Antibody mutations against biotin carboxyl carrier protein

A loop lysine stands out at this site on the biotin carboxyl carrier protein of acetyl-CoA carboxylase, here the target of an antibody Fv. All structures and binding outcomes below are computed predictions, not assay results.

Target: MPRHEVVSPIPGVFYRRPDPDSPAFAEDGSTVTDDQTVGLVEVMKSFHQIQAGASGTLVEFLVGDEDEVDAGQPVAVVEIG

Starting antibody: VH: EVQLQESGPSLVKPSQTLSLTCSVTGDSITSADWNWIRKFPGNKLEYMGYISKDGSTLYNPSLESRISITRDTSKNQYYLQLNSVTTEDTATYFCARDSGFTGIYYWGQGTTLTVSS VL: QAVVTQESALTTSPGETVTLTCRSSTGASIAGVRMNWVQEKPDHLFTGLIGGIRYRVPGVPARFSGSLIGDKAALTITGAQTEDEAIYFCALWLDNHEVFGGGTKLTVL

Computed backbone of the complex, before any changes:
Amino acid sequence: MPRHEVVSPIPGVFYRRPDPDSPAFAEDGSTVTDDQTVGLVEVMKSFHQIQAGASGTLVEFLVGDEDEVDAGQPVAVVEIG
Amino acid sequence: EVQLQESGPSLVKPSQTLSLTCSVTGDSITSADWNWIRKFPGNKLEYMGYISKDGSTLYNPSLESRISITRDTSKNQYYLQLNSVTTEDTATYFCARDSGFTGIYYWGQGTTLTVSS
Amino acid sequence: QAVVTQESALTTSPGETVTLTCRSSTGASIAGVRMNWVQEKPDHLFTGLIGGIRYRVPGVPARFSGSLIGDKAALTITGAQTEDEAIYFCALWLDNHEVFGGGTKLTVL
Repeated sequence: MPRHEVVSPIPGVFYRRPDPDSPAFAEDGSTVTDDQTVGLVEVMKSFHQIQAGASGTLVEFLVGDEDEVDAGQPVAVVEIG
Repeated sequence: EVQLQESGPSLVKPSQTLSLTCSVTGDSITSADWNWIRKFPGNKLEYMGYISKDGSTLYNPSLESRISITRDTSKNQYYLQLNSVTTEDTATYFCARDSGFTGIYYWGQGTTLTVSS
Repeated sequence: QAVVTQESALTTSPGETVTLTCRSSTGASIAGVRMNWVQEKPDHLFTGLIGGIRYRVPGVPARFSGSLIGDKAALTITGAQTEDEAIYFCALWLDNHEVFGGGTKLTVL
């Protein structure tokens, strides 16, 4: 099964959720659509939404809340199909 | 435990420069982001800008030509400078600490500044 | 130009549940937009209440809760008290700055 890497388009601080008391946008092992938000990257206080970019099963996140990420860095893996 | 206190003049004439100080105790200004927010008569709030923990700044585009936010880490203070003021700049000015991910501000007590024509 | 819209005024009574709403002019979901709720009491006493959608600041009474209702953020006070009479602002981080709503004046009679 092909794997799609969800990447951060920009450097910043990664979050799986909109705030500490809200549920994550998507859980490991869940089904996602290509336009579904799965995380945020914060730069200069702005949140940039990161979409799955493929429909399938979100296998795992490679980073967690408050982790620093680089531009182009993989943050999650989606198995297509 | 973090406390913010605004200080500066209460009256400024049109065309002059407004200068305010925020004194911070209970935390280092290099450990957070520090904001200026003002409240106009009539309950309208306007975000002015911030200086980040690493010293970079971001300003409200509507003020960008007139605003400067600076800091003095040795005094644990940060400053607002607003050039070419008019009576429309009459407001209560607040310094505020950003709480990071949550987006919560911890507000100072505010200082009222009148621009008198 | 982004505008944040709130009810201008609401009236409630002690013990009632009241919900204040907040939306951007775009009408898009705010789930991924940095936001917060703040309370203003006399004289110029601003206190953060909710960060993001649901994070209640420690020390804020449990009767205050945050949620999403469609494309709006909501602040609910369950069992309002007379001390909750205040002005409530929501703020969204849009276009690289905080945009405050006009504030909701809550009267508790």

Numbering is sequential along each chain. Antibody residues are marked heavy or light, and the rest are the target's. Initially, the lysine, K45, forms salt bridges with heavy D33 and heavy D98, while light CDR-L2 meets the loop around D19. Each candidate is built from and compared with the incumbent, the best design so far, and its mutations carry forward only if it wins.

What happens with heavy D33Y, heavy F101K and light R54K? The candidate greatly underperforms in silico. It gives up a salt bridge to K45, the CDR-H3 ring against Y15, R17 through P20 and F47, and the arginine against D21. No reliable complex is predicted, so the decisive loss is unclear.

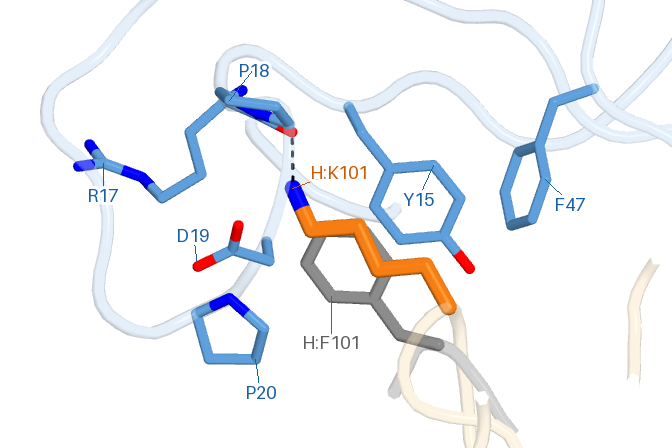
Heavy F101K near Y15, P18 and F47, with the old side chain gray, the new orange and target residues blue. In every panel, a dashed line is a polar contact in that particular model; the description keeps to bonds found in a majority of the models.

How do heavy S56P, light R34K and light Y55H fare? They roughly match the incumbent in silico and are not kept. Light K34 preserves the E42 salt bridge and hydrogen-bonds to K45's backbone. Light H55 retains the loop packing and adds a hydrogen bond to D21. Heavy P56 only grazes M44, and heavy F101 loses F47, so gains and losses may cancel.

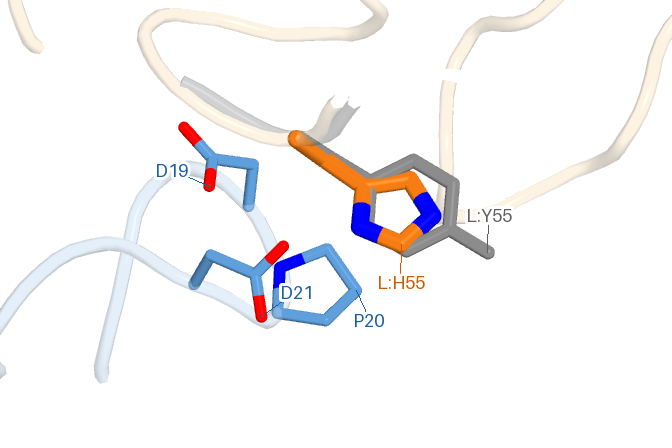
Light Y55H beside D19, P20 and D21.

What about heavy F101M, light A31F and light Y55R? This set underperforms badly in silico. Aromatic rings leave the P20 loop, while a bulky one replaces an alanine that skimmed P18 and F25. Without a dependable pose, the new contacts are unknown.

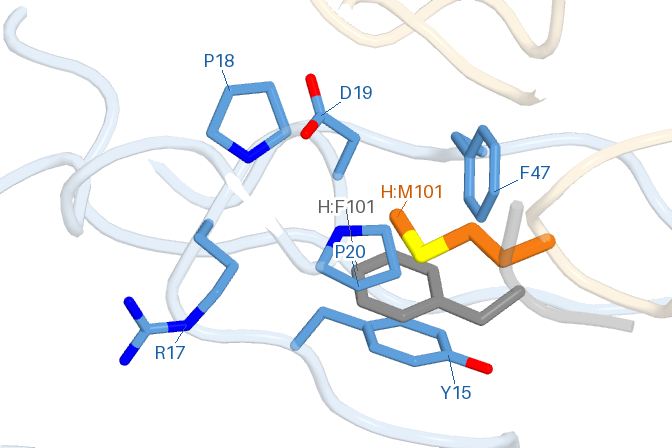
Heavy F101M near Y15, P20 and F47.

Where do heavy D33F, heavy F101I and light Y55N lead? In silico, the result falls far below the incumbent. Heavy F33 lies against E42 and K45 without the aspartate's salt bridge, heavy I101 retains only P18 and F47, and light N55 loses the loop. The antibody shifts, and new hydrogen bonds to K45 and M44's backbone apparently cannot compensate.

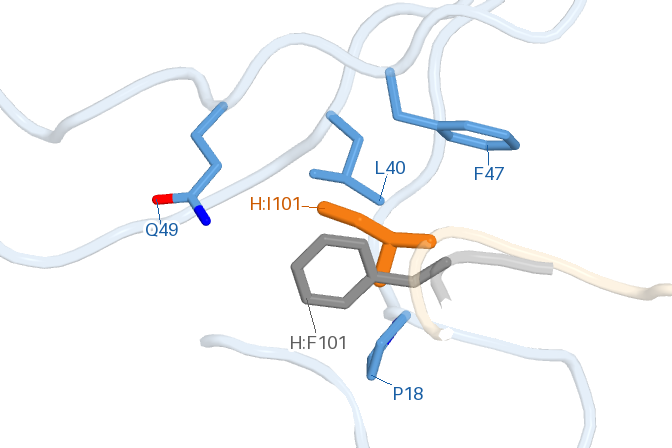
Heavy F101I near P18 and F47, with the old antibody overlaid on the new pose.

How do light G32Y, G52N and R54K compare? They underperform in silico. Light Y32 packs against F25, L40 and Q49, where glycine made little contact. However, light N52 merely brushes F47, and light K54 loses the arginine's D21 packing and backbone hydrogen bond to D19, which may outweigh the gain.

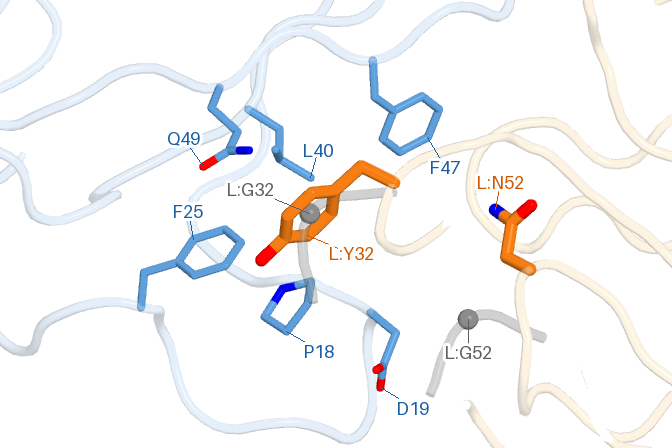
Light G32Y and G52N near F25, L40, F47 and Q49.

What follows from heavy F101S, heavy T102S and light A31I? The candidate underperforms by a wide margin in silico, with no trustworthy pose. The serines shrink neighbouring residues that both rested on P20, possibly removing too much support, though the larger light I31 could also contribute.

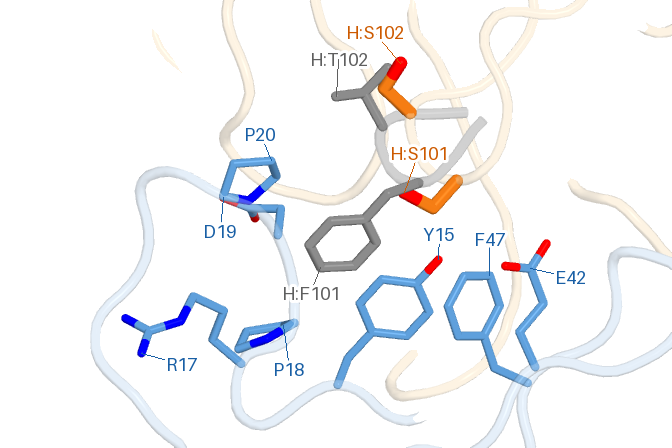
Heavy F101S and T102S near Y15, P20 and F47.

And heavy L58I, heavy F101Y and light Y55E? Together they underperform severely in silico, leaving the placement uncertain. Heavy L58 hardly reached M44, so likelier causes are the hydroxyl added to a packed ring or the glutamate introduced beside acidic D19 and D21.

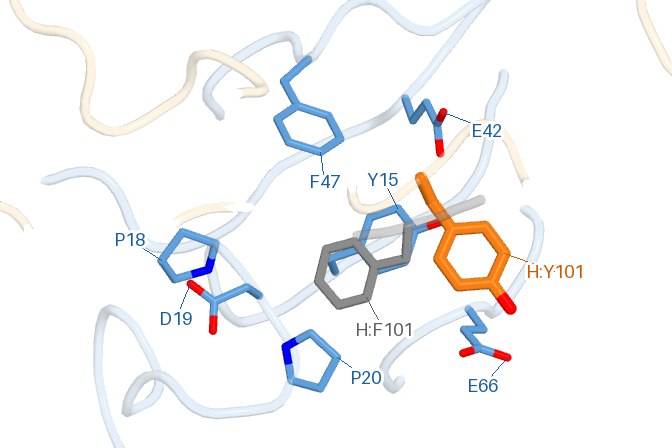
Heavy F101Y, overlaid on the earlier pose, near Y15, F47 and E66.

What comes of heavy G100K, heavy F101S and light G32F? This candidate outperforms in silico and becomes the incumbent. Light F32 replaces glycine's glancing contacts with packing on F25, T37, L40 and Q49. Heavy S101 keeps only a faint touch on Y15, and heavy position 100 still has no stable contact. Covering a partly hydrophobic patch plausibly helps, but no mutation is isolated, and tyrosine reached that patch in a losing combination.

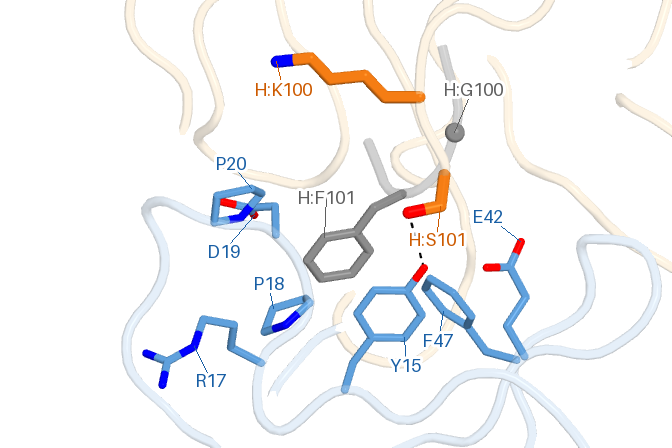
Heavy F101S and G100K near Y15, P20 and F47.

How do light R34A and G51L fare? They greatly underperform in silico, yielding no reliable complex. Alanine cannot supply arginine's E42 salt bridge or its long surface against K45 and F47. Leucine may also crowd a framework position that just reached D19.

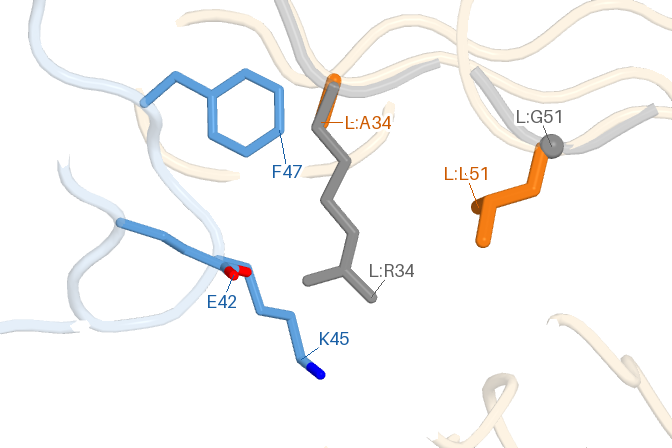
Light R34A and G51L, overlaid on the earlier pose, near E42, K45 and F47.

What do heavy Y50F, light R54K and light Y55L do? In silico, they underperform sharply. Heavy F50 adds M44 to its K45 packing, and light K54 forms a salt bridge with D19. Yet both light positions lose their backbone hydrogen bonds to D19, the S22 contact disappears, and heavy D33 loses its K45 salt bridge. New charge pairs, including heavy K100 with E68, seem a poor exchange.

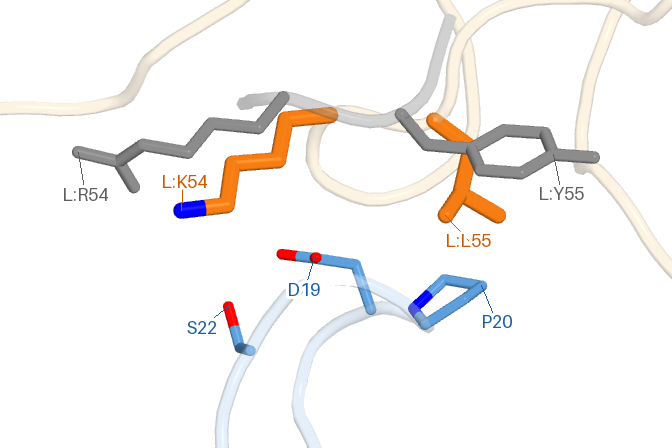
Light R54K and Y55L near D19, P20 and S22, with the old antibody overlaid on the new pose.

What about light I53L and Y55F? The pair underperforms drastically in silico. The original residues packed along P18 to P20 and made backbone hydrogen bonds to D19. No credible pose remains, and the old contacts do not explain so large an effect from conservative mutations.

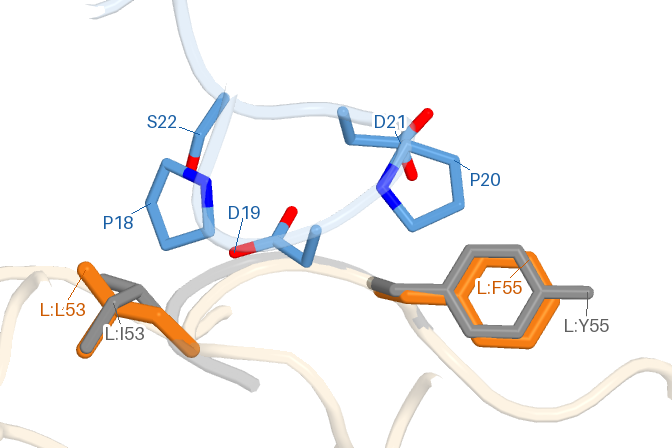
Light Y55F and I53L, overlaid on the earlier pose, beside P18 through S22.

How do heavy D98Y, light R54Y and light Y55W compare? They fall far short in silico, without a dependable structure. Tyrosine cannot replace heavy D98's salt bridge to K45, and bulkier rings may disturb the light chain's fit along D19 to S22.

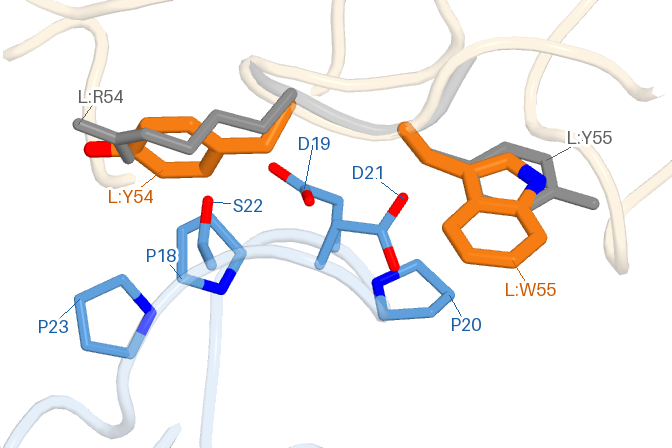
Light Y55W and R54Y, overlaid on the earlier pose, beside P18 through P23.

Where do heavy S52H, D54S and S56E lead? The candidate outperforms in silico and takes over as incumbent. None of these CDR-H2 positions previously held a steady contact. Now heavy H52 and heavy Y50 pack on M44, heavy E56 grazes it, and heavy S54 stays free. Enclosing the methionine may offset the lost packing of light F32 on L40. Meanwhile, K45 trades its heavy D33 salt bridge for a hydrogen bond with heavy N35.

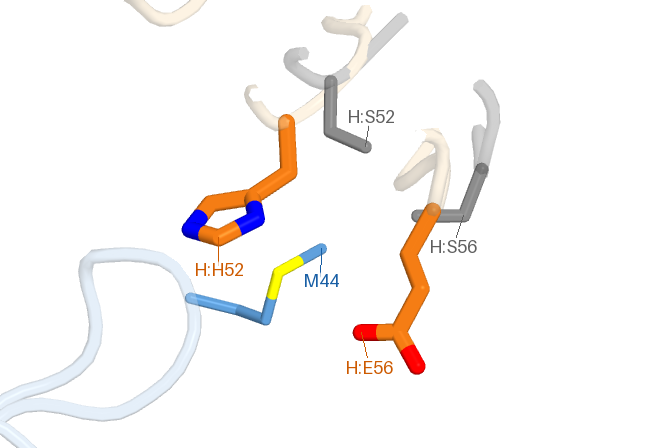
Heavy S52H and S56E beside M44.

What happens with light S29D and A31I? They outperform the incumbent in silico, and both are kept. Light I31 packs on P18 and F25, which alanine only skimmed, and heavy E56 settles against M44. Light position 29 still has no stable contact. Better hydrophobic fit is a reasonable inference, though light A31I earlier belonged to a losing set.

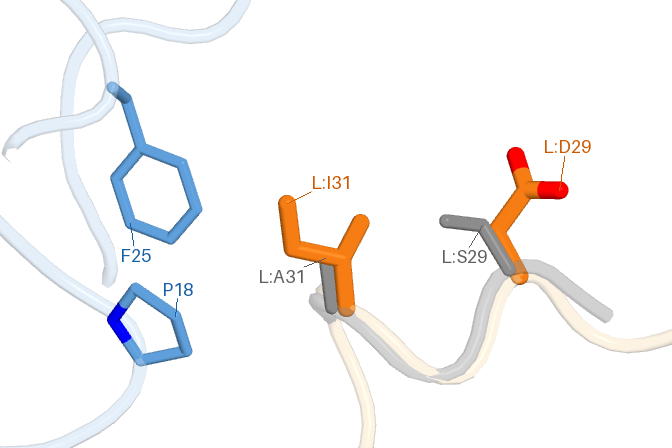
Light A31I and S29D with P18 and F25.

And heavy D98Y, light G52R and light N96Q? This combination underperforms heavily in silico. Light R52 gains hydrogen bonds to the R17 and P18 backbone, but heavy Y98 offers K45 packing instead of a salt bridge, and light Q96 loses the S46 hydrogen bond. K45 also loses heavy N35 and heavy Y50, suggesting its charge is left poorly accommodated.

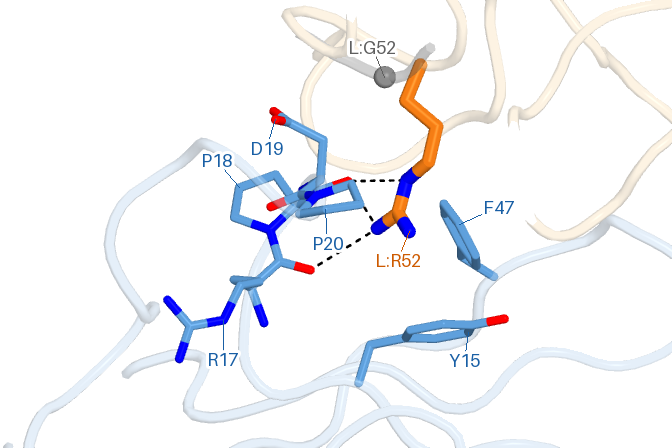
Light G52R beside R17 through P20.

What follows from heavy Y105G and light H97T? In silico, the candidate greatly underperforms. Glycine removes the hydrogen bond that heavy Y105 makes to K45 in the incumbent, while light position 97 has no steady contact either way. The antibody shifts, losing heavy N35's bond to K45 and some M44 packing, so the tyrosine may help organize this pocket.

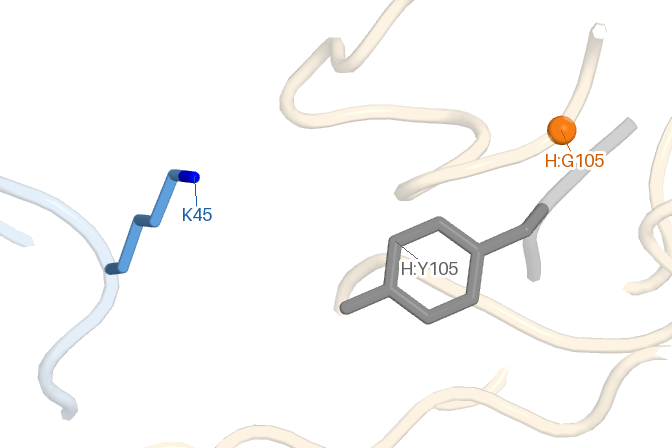
Heavy Y105G beside K45.

The best design carries heavy S52H, D54S, S56E, G100K and F101S with light S29D, A31I and G32F. It far outperforms the start in silico, with a confidently predicted interface.

Final antibody: VH: EVQLQESGPSLVKPSQTLSLTCSVTGDSITSADWNWIRKFPGNKLEYMGYIHKSGETLYNPSLESRISITRDTSKNQYYLQLNSVTTEDTATYFCARDSKSTGIYYWGQGTTLTVSS VL: QAVVTQESALTTSPGETVTLTCRSSTGADIIFVRMNWVQEKPDHLFTGLIGGIRYRVPGVPARFSGSLIGDKAALTITGAQTEDEAIYFCALWLDNHEVFGGGTKLTVL

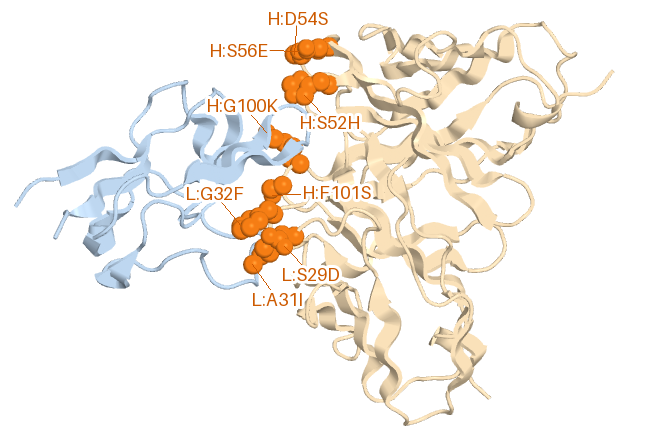
The final complex, with the target pale blue, the antibody pale orange and mutated side chains as orange spheres.

The predictions favor a pocket for K45 that combines acidic heavy D98, hydrogen bonds from heavy N35 and heavy Y105, and aromatic walls from heavy Y50 and light W93. Nearby, they favor a positive side chain at light 34 for E42, hydrogen bonds to S46 from light W93 and light N96, and packing around M44 that includes heavy H52. Hydrophobic light I31 and light F32 suit the F25 patch. In that setting, heavy 101 can be a small serine, which ends up against Y15 and hydrogen-bonded to E66.

The predictions also favor keeping light I53, light R54 and light Y55, with their backbone hydrogen bonds to D19, although histidine at light 55 is tolerated in one combination. Since mutations come in groups, the warnings are inferences: avoid disturbing that light-chain stretch, removing the charge at heavy 98 or light 34, or stripping the side chain from heavy 105.